# Editing an antibody Fv against an LprI domain protein

The target is the lysozyme inhibitor LprI N-terminal domain-containing protein from Sphingomonadales.

Target sequence: MSHTRILPAALLLGLGVCYTASAASEAPQAKVSPSFNCAKARAGSIDKVICASPELSQLDRDMDEDYMRAMAETPRAMWPDILAEQREFIRSRNKCMGIKKQRHHCIAFAYESRIQRLADWIDGSWQE

Starting Fv, numbered sequentially along each chain: VH: QITLKESGPTLVKPTQTLTLTCTVSGFSLTDDFIHWIRQPPGKALEWLGVISPLDETQYNAAFMSRLTITKDNSKNQVVLTMNNMDPVDTATYYCARMEGKIYAFDYWGQGTLVTVSS VL: DIQMTQSPSSLSASVGDRVTITCKASQDIRKLLAWYQQKPGKAPKLLIYDASSRHTGVPDRFSGSGYGTDFTFTISSLQPEDIATYFCQQGNRFPRTFGQGTKLEIK

Co-folded model of the target and the binder:
Amino acid sequence: MSHTRILPAALLLGLGVCYTASAASEAPQAKVSPSFNCAKARAGSIDKVICASPELSQLDRDMDEDYMRAMAETPRAMWPDILAEQREFIRSRNKCMGIKKQRHHCIAFAYESRIQRLADWIDGSWQE
Amino acid sequence: QITLKESGPTLVKPTQTLTLTCTVSGFSLTDDFIHWIRQPPGKALEWLGVISPLDETQYNAAFMSRLTITKDNSKNQVVLTMNNMDPVDTATYYCARMEGKIYAFDYWGQGTLVTVSS
Amino acid sequence: DIQMTQSPSSLSASVGDRVTITCKASQDIRKLLAWYQQKPGKAPKLLIYDASSRHTGVPDRFSGSGYGTDFTFTISSLQPEDIATYFCQQGNRFPRTFGQGTKLEIK
């Protein structure tokens, strides 16, 4: 089973170290990486599927960045709710491994839905 | 052959609930996404929502308070329910399949015109 | 919501002409842009996906280009059967959104 990173907002870390920022280098830009270590992804796991797709890797990175921002910009009293939603997102996303023809789309849909919900946390729409 | 077909009432009175059924064949609802899209006469298409193979939904926020999409995989049917209809909801309603890797609608039903009038 | 703005709203051209329609997204949609043809009383027909890829069975005269926010759809040599409304659609964010359309007529 894949274990996507879940970070509480109290630790606004886990950024930067998995990203090689080019500061004036002429080296080729690295391909987009997800928020987790692809070298450790096991065959047949959802992590392997995400790592093999530039689209899914980008969605995972976008989701993780928004998750950390949602924690940072939401009152601490609400953090347990955001965390519970994150855990449910991971469970729902992992169910996509049971889909055969549209697995990629199933995973992408889970990420798109989570990103949209995280935007509601960030802009305050969650109060509705 | 892949087909989608909308069915349901063509005339609805204001405040009533619209129920439309999309019947599919040539593919499985356990493996594909079905969207509802409408087109008011002479106007742009409006995306209403989607239901996933896992029964998860996303709705357009403009309609989400009165919109429900459900499905029955064994009957190959997806059902749109829209409460509190108003004359501005007069439109042709389509169900469509989105090809997930291209994020575009490759198969559409023929559409059904729903008129909301007293 | 991502607003899709098409131009022109209508266009009249002669058979054999090159026709160009543009679509502008209110924010970055990368390459996730599709073009459709719709004839009166009919469902839309997918022509182009991923900004530039032709859908199966679509004639070579239909093409698209663009990335980010600015996209172009071209008919290289207009045919009589190309009379229709053409519109774009973004697939990058919910809700999926469509352009208002360009009505194409033959002179």
């Amino acid at each position: 089973m894949s274990h996507t990173r879940i970070l509480p907002a109290a630790l606004l870390l886990g950024l930067g170290v998995c990203y090689t920022a080019s500061a004036a280098s002429e080296a080729p830009q690295a391909k987009v990486s997800p928020s987790f270590n692809c070298a450790k992804a096991r065959a047949g796991s959802i992590d392997k599927v995400i790592c093999a797709s530039p689209e899914l890797s980008q969605l995972d990175r976008d989701m993780d960045e928004d998750y950390m921002r949602a924690m940072a910009e939401t009152p601490r009293a609400m953090w347990p709710d955001i965390l519970a939603e994150q855990r449910e997102f991971i469970r729902s996303r992992n169910k996509c491994m049971g889909i055969k023809k549209q697995r990629h789309h199933c995973i992408a849909f889970a990420y798109e839905s989570r990103i949209q919900r995280l935007a509601d946390w960030i802009d305050g729409s969650w109060q509705e | 052959q892949i087909t989608l077909k909308e069915s349901g009432p063509t005339l609805v009175k204001p405040t009533q609930t619209l129920t439309l059924t999309c019947t599919v064949s040539g593919f499985s609802l356990t493996d594909d996404f079905i969207h509802w899209i409408r087109q008011p006469p002479g106007k742009a298409l409006e995306w209403l929502g989607v239901i996933s193979p896992l029964d998860e939904t996303q709705y357009n926020a403009a309609f989400m308070s009165r919109l429900t999409i459900t499905k029955d995989n064994s009957k190959n049917q997806v059902v749109l329910t829209m409460n509190n209809m108003d004359p501005v909801d007069t439109a042709t309603y389509y169900c469509a399949r989105m090809e997930g890797k291209i994020y575009a609608f490759d198969y559409w039903g023929q559409g059904t015109l729903v008129t909301v009038s007293s | 919501d991502i607003q899709m703005t098409q131009s022109p709203s209508s266009l009249s051209a002669s058979v054999g002409d090159r026709v160009t329609i543009t679509c502008k997204a209110s924010q970055d949609i990368r390459k996730l842009l599709a073009w459709y043809q719709q004839k009166p009383g009919k469902a839309p027909k997918l022509l182009i996906y991923d900004a530039s890829s032709r859908h199966t069975g679509v004639p070579d005269r239909f093409s698209g280009s663009g990335y980010g926010t600015d996209f172009t759809f071209t008919i290289s040599s207009l045919q009589p059967e190309d009379i229709a409304t053409y519109f774009c659609q973004q697939g990058n964010r919910f809700p999926r959104t469509f352009g208002q359309g360009t009505k194409l007529e033959i002179k």

The structures and binding effects described here, however plausible, are computed predictions and not measurements.

## H:Thr57Gly + H:Tyr103Arg

Upon H:Thr57Gly + H:Tyr103Arg, the complex is predicted to form less readily. (H: and L: mark the binder's heavy and light chains; target residues have no prefix.) In CDR-H3, H:Tyr103 lies against Glu55 and hydrogen-bonds to it, whereas arginine forms salt bridges with Glu55 and Glu112. Position H:57 only grazes Phe109 either way. The new charge pairs may not repay the lost ring, or glycine may loosen CDR-H2. The starting design remains the parent, the best design so far.

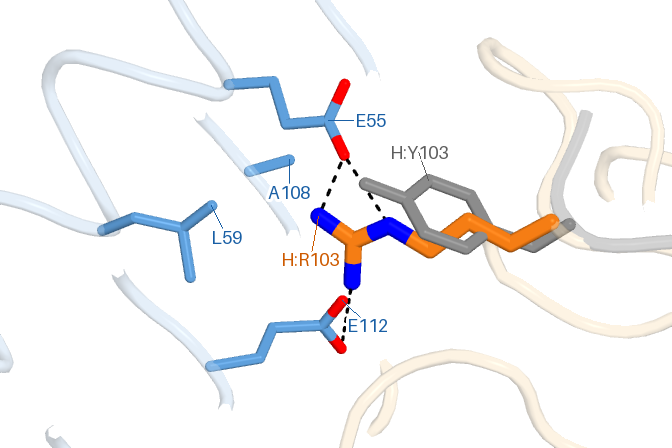
H:Tyr103Arg, with the old side chain in gray, the new one in orange, and target residues Glu55, Leu59, Ala108 and Glu112 in blue. In every panel, a dashed line is a polar contact in that particular model; the text counts only contacts that most of the models share.

## H:Asp31Glu + H:Thr57Asn + H:Lys101Arg

Compared with the parent, the binder carrying H:Asp31Glu + H:Thr57Asn + H:Lys101Arg shows a predicted gain in affinity. In CDR-H1, H:Asp31 hydrogen-bonds to the backbone of the target's Lys101; the longer glutamate also reaches the backbone of Lys100 and Gln102 and touches Ile99. H:Arg101 packs and hydrogen-bonds with His104, where lysine has no stable contact, while H:Asn57 stays marginal. Better reach plausibly explains the gain, and all three edits carry forward.

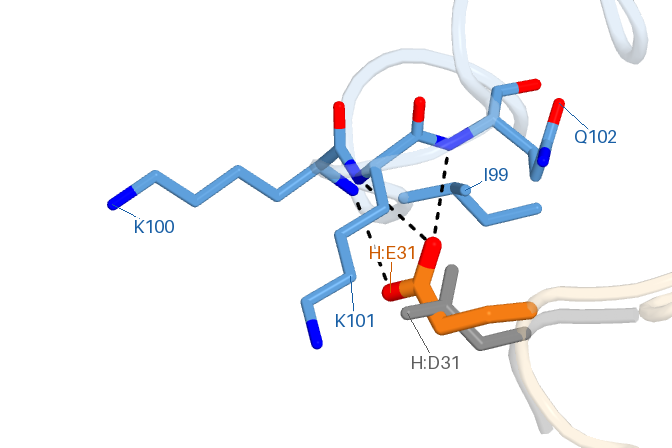
H:Asp31Glu beside the target loop from Ile99 to Gln102.

## H:Asp32Glu + H:Tyr103Ala + L:Arg96Lys

With H:Asp32Glu + H:Tyr103Ala + L:Arg96Lys in place, the binder is expected to underperform the parent. H:Glu32 preserves the hydrogen bond to Gln102, but H:Ala103 lets go of Glu55 and L:Lys96 drops the salt bridge to Glu112. Releasing these helical glutamates is the likely cost, and the parent stays.

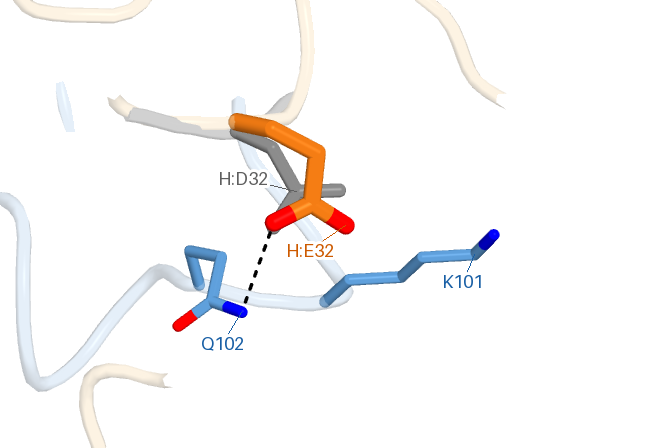
H:Asp32Glu near the target's Lys101 and Gln102.

## H:Phe33Ile + L:Phe94Asn

There is reason to expect that H:Phe33Ile + L:Phe94Asn makes binding much weaker. In the parent, H:Phe33 covers His105, Cys106 and Phe109, while L:Phe94 meets Phe109, Glu112 and Gln116. The mutant has no reliable bound structure, so blaming lost packing along this helix is only an inference. Neither edit is kept.

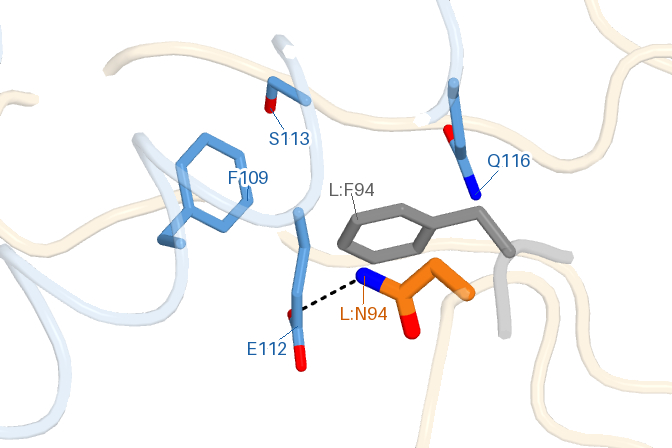
L:Phe94Asn with Phe109, Glu112, Ser113 and Gln116.

## H:Gln58Asn + L:Asn92His

Basically, H:Gln58Asn + L:Asn92His pushes predicted binding upward. The shorter amide at H:58 keeps its Phe109 contact and Ser113 hydrogen bond, and adds a bond to Gln116, which L:Phe94 releases. Position L:92 still only brushes Glu112, but neighboring L:Arg93 now pairs with Asp62 and rests on Ile115. Either rearrangement could help. This mutant becomes the parent.

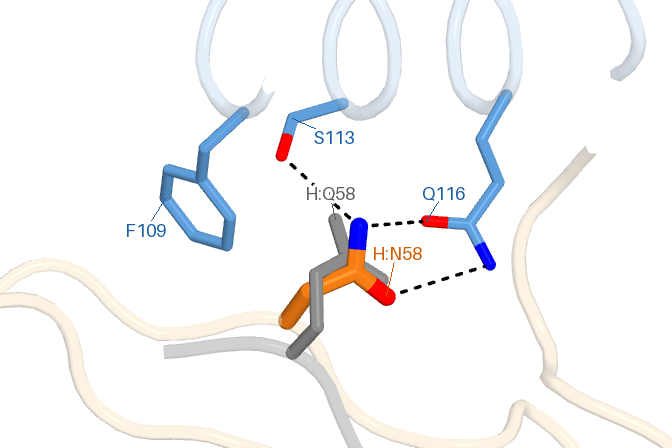
H:Gln58Asn facing Phe109, Ser113 and Gln116.

## H:Glu56Thr + L:Arg93Lys

Upon H:Glu56Thr + L:Arg93Lys, the modelled complex forms less readily. H:Thr56 loses glutamate's hydrogen bond to Ser92, and L:Lys93 holds neither Asp62 nor Ile115. Positive charge alone apparently cannot reproduce the contacts of arginine's broad guanidinium group here. Both edits are dropped.

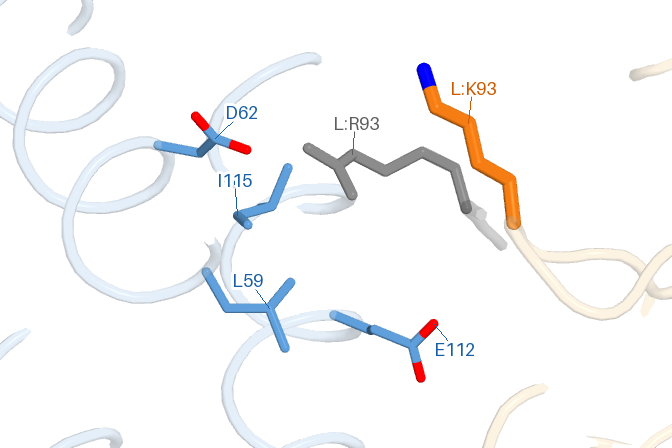
L:Arg93Lys among Leu59, Asp62, Glu112 and Ile115.

## H:Phe33Val + H:Ser52Lys

Relative to the parent, the binder carrying H:Phe33Val + H:Ser52Lys shows a large loss of computed affinity. Both original residues touch Phe109, and the mutant cannot be placed with confidence. A long, charged lysine may not fit where the small serine sits, though valine could share the blame. The parent stands.

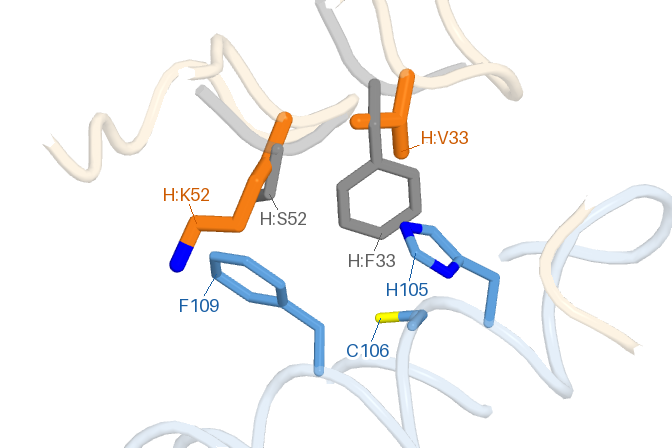
H:Phe33Val + H:Ser52Lys near His105, Cys106 and Phe109.

## H:Arg101Gly + L:Arg30Gly

With H:Arg101Gly + L:Arg30Gly in place, the binder is predicted to fall short of the parent. H:Arg101 leans on His104 and L:Arg30 on Gln58, and neither glycine keeps a lasting contact. Lost packing and floppier loops may both contribute. The arginines stay.

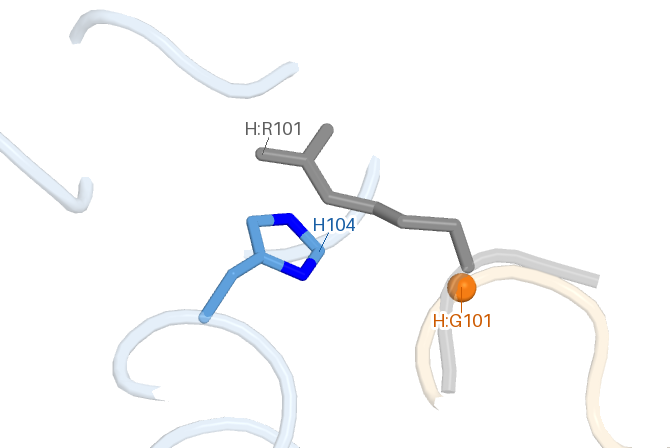
H:Arg101Gly beside His104.

## H:Glu31Asp + H:Gly100Gln + L:Arg96Lys

We can expect H:Glu31Asp + H:Gly100Gln + L:Arg96Lys to make binding weaker. H:Asp31 still touches the target's Lys101 but loses the hydrogen bonds to that loop's backbone. H:Gln100 gains packing against His105, and this time L:Lys96 retains the Glu112 salt bridge. The shortened acid is therefore the leading suspect, although it is not tested alone. The parent is unchanged.

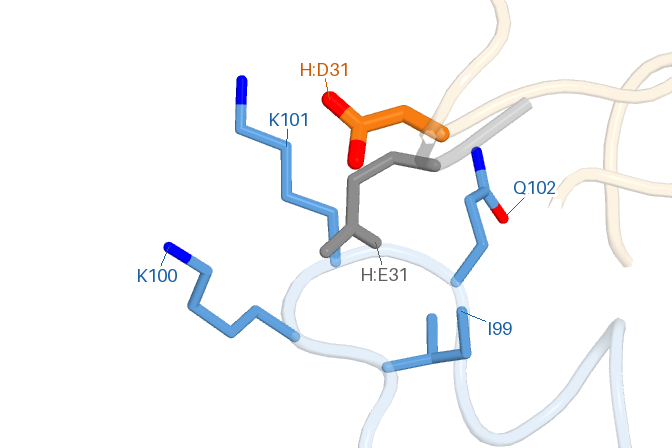
H:Glu31Asp along target residues Ile99 to Gln102.

## H:Ser52Val + H:Tyr103Phe

Basically, H:Ser52Val + H:Tyr103Phe pushes modelled binding sharply downward. H:Val52 still meets Phe109. H:Phe103 settles against Glu55, His104, His105 and Ala108, but without the hydroxyl it cannot hydrogen-bond to Glu55. Elsewhere, bonds to Gln102 and Ser113 disappear, and Glu55 gains a salt bridge with L:Lys31 but comes close to the like-charged L:Asp50. The extra packing seems not to cover the polar losses, and the edits are discarded.

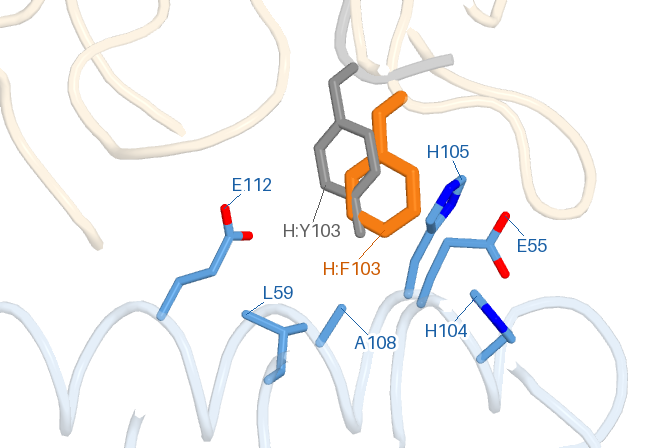
H:Tyr103Phe among Glu55, His104, His105 and Ala108.

## H:Glu31Gln + H:Asn58Tyr

Upon H:Glu31Gln + H:Asn58Tyr, the complex is expected to form far less readily. H:Gln31 keeps its backbone bonds except the one to Gln102. H:Tyr58 covers Ser113 and Gln116 without hydrogen-bonding to them, which may leave polar groups unsatisfied. L:Arg93 also leaves Asp62 and Ile115. The parent is retained.

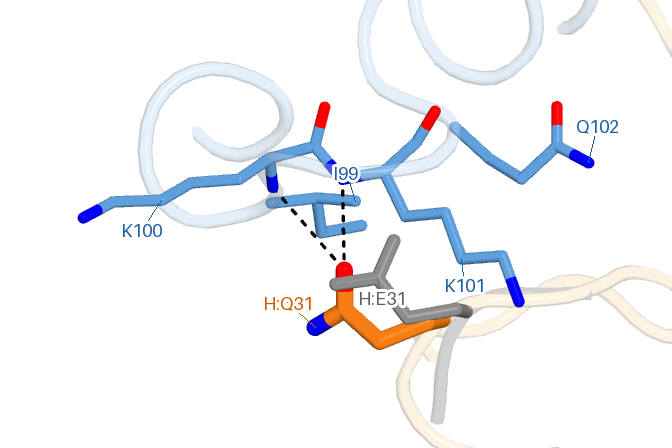
H:Glu31Gln next to the target's Lys100, Lys101 and Gln102.

## H:Phe33Tyr + L:Arg93Leu

Compared with the parent, the binder carrying H:Phe33Tyr + L:Arg93Leu shows a steep loss of predicted affinity. H:Tyr33 gains a hydrogen bond to the Cys106 backbone, but nearby H:Glu31 loses its bonds to the target loop, perhaps displaced by the added hydroxyl. L:Leu93 keeps Ile115 but has no charge to offer Asp62. Neither edit survives.

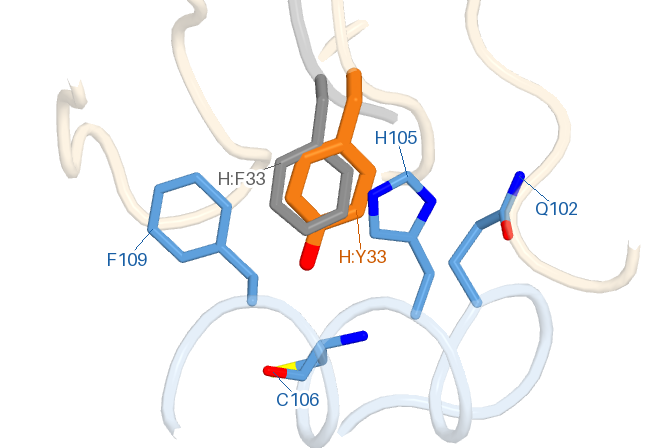
H:Phe33Tyr with Gln102, His105, Cys106 and Phe109.

## H:Glu31Ile + H:Gly100His + L:Phe94Arg

With H:Glu31Ile + H:Gly100His + L:Phe94Arg in place, the binder is predicted to trail the parent badly. No dependable binding mode emerges. Isoleucine's side chain cannot make the hydrogen bonds of H:Glu31, histidine adds bulk near His105, and arginine puts a charge where a ring meets Phe109. Any of these might hurt, and none is kept.

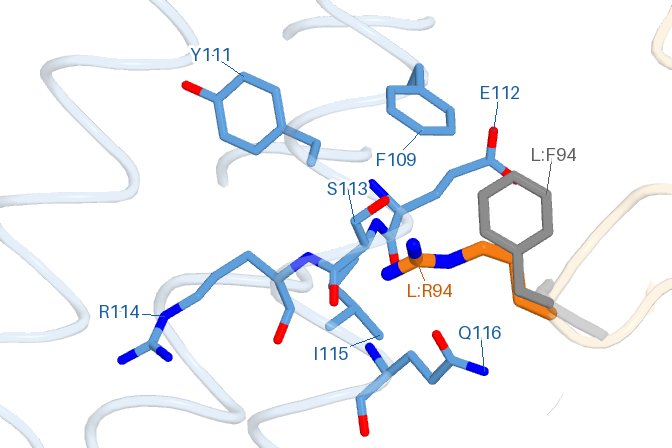
L:Phe94Arg laid onto the parent's pose, near Phe109, Glu112 and Gln116.

## H:Phe33Met + H:Ser52Lys + L:Phe94Met

There is reason to expect that H:Phe33Met + H:Ser52Lys + L:Phe94Met weakens binding greatly. All three positions border Phe109 in the parent, and the mutant's placement is uncertain. Flexible methionines may replace the rings poorly, and lysine at H:52 is again suspect. The parent holds.

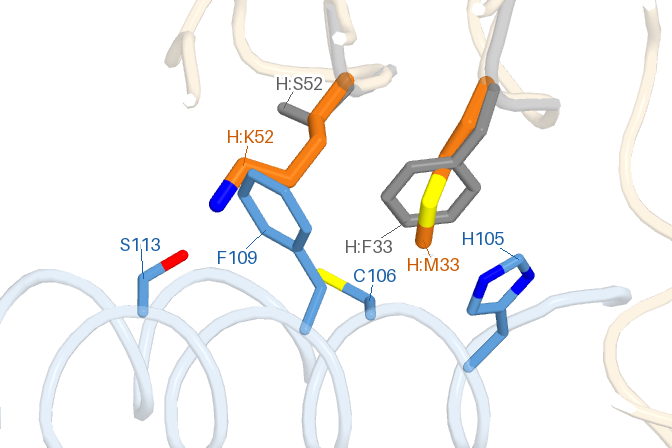
H:Phe33Met + H:Ser52Lys laid onto the parent's pose, with His105, Cys106, Phe109 and Ser113.

## H:Asn58Gln + H:Arg101Lys

Basically, H:Asn58Gln + H:Arg101Lys pushes computed binding downward. Both edits restore starting residues. H:Gln58 still bonds to Ser113 but not Gln116, while H:Lys101 touches His104 as arginine does in this parent. The missing Gln116 bond is the clearest candidate cause, though the edits are not separated. Asparagine and arginine remain.

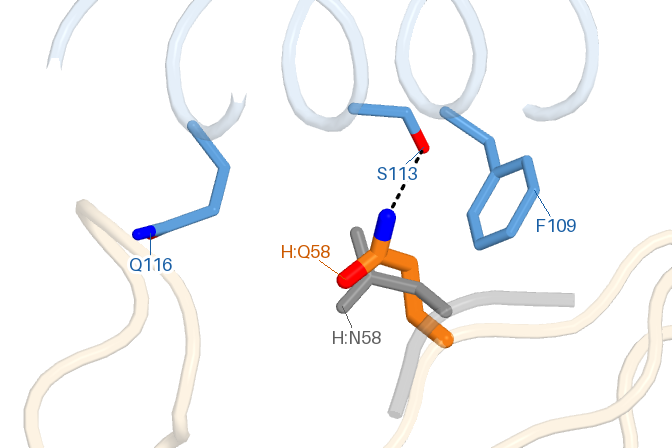
H:Asn58Gln beside Phe109, Ser113 and Gln116.

## H:Asn58Leu + H:Arg101Gly + H:Tyr103Asp

Upon H:Asn58Leu + H:Arg101Gly + H:Tyr103Asp, the complex is predicted to form much less readily. With no trustworthy structure, chemistry can only suggest why: leucine's side chain cannot bond to Ser113 or Gln116, glycine offers His104 no side chain, and aspartate could repel Glu55. The edits are set aside.

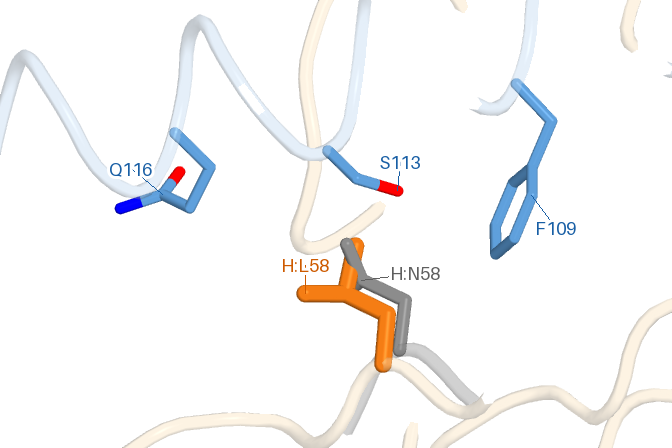
H:Asn58Leu with Phe109, Ser113 and Gln116.

## H:Phe33Asn + H:Met98Ile

In comparison to the parent, the binder carrying H:Phe33Asn + H:Met98Ile shows a gain in predicted affinity. H:Asn33 exchanges aromatic packing for a hydrogen bond to the His105 backbone. H:Ile98 presses against His105, which methionine hardly reaches, and the backbones of H:Ile98 and H:Gly100 now bond to Gln102. A smaller residue at H:33 may let CDR-H3 settle closer, so in this pairing the ring appears dispensable. Both edits are kept.

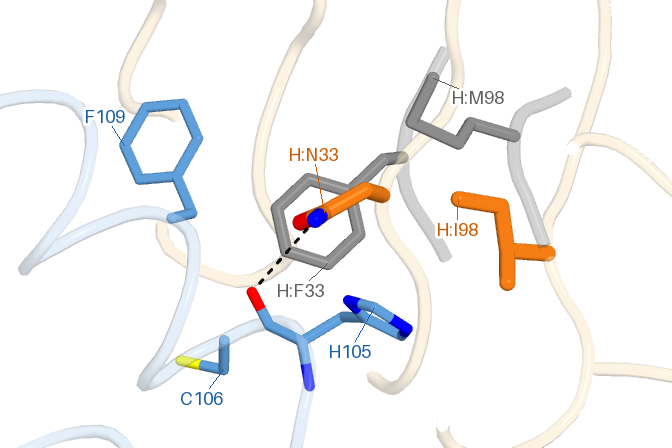
H:Phe33Asn + H:Met98Ile near His105, Cys106 and Phe109.

## The resulting design

The best design overall carries H:Asp31Glu + H:Phe33Asn + H:Thr57Asn + H:Gln58Asn + H:Met98Ile + H:Lys101Arg + L:Asn92His. It is predicted to bind far better than the start, with a confidently modelled interface.

Final Fv: VH: QITLKESGPTLVKPTQTLTLTCTVSGFSLTEDNIHWIRQPPGKALEWLGVISPLDENNYNAAFMSRLTITKDNSKNQVVLTMNNMDPVDTATYYCARIEGRIYAFDYWGQGTLVTVSS VL: DIQMTQSPSSLSASVGDRVTITCKASQDIRKLLAWYQQKPGKAPKLLIYDASSRHTGVPDRFSGSGYGTDFTFTISSLQPEDIATYFCQQGHRFPRTFGQGTKLEIK

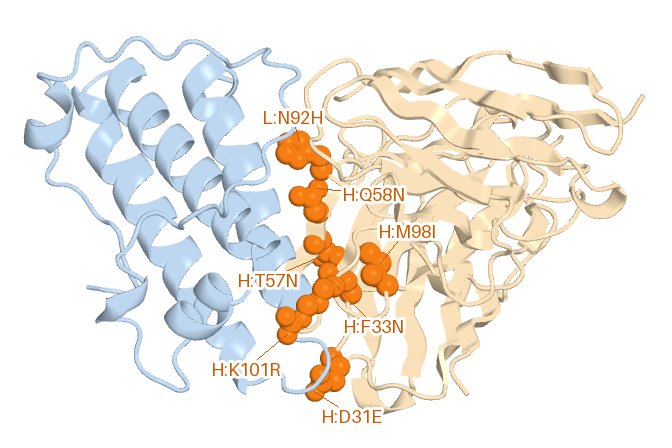
The whole final complex, with the target in pale blue, the binder in pale orange and side chains that differ from the start as orange spheres.

## What this target wants

Every mutant combines edits, so preferences at single positions are inferences. Along the target's Lys100 to His105, the predictions favor hydrogen bonds to the backbone, from a long glutamate at H:31 and a compact asparagine at H:33, paired with isoleucine at H:98 against His105. H:Asp32 holds Gln102, H:Arg101 rests on His104, and H:Tyr103 offers both a ring and a hydroxyl between Glu55 and the histidines.

Around Phe109, they favor close packing from H:Val50, a small serine at H:52 and an aromatic L:Phe94. The polar rim suits H:Glu56 for Ser92 and a short amide at H:58 for Ser113 and Gln116. Arginines at L:30, L:93 and L:96 complement the acidic Asp62 and Glu112.

The predictions argue against enlarging H:52, putting hydrophobic side chains at H:58, or replacing H:Tyr103 or L:Phe94. Even conservative swaps deserve caution, since mutants that shorten H:Glu31 or turn interface arginines into lysines all lose predicted affinity.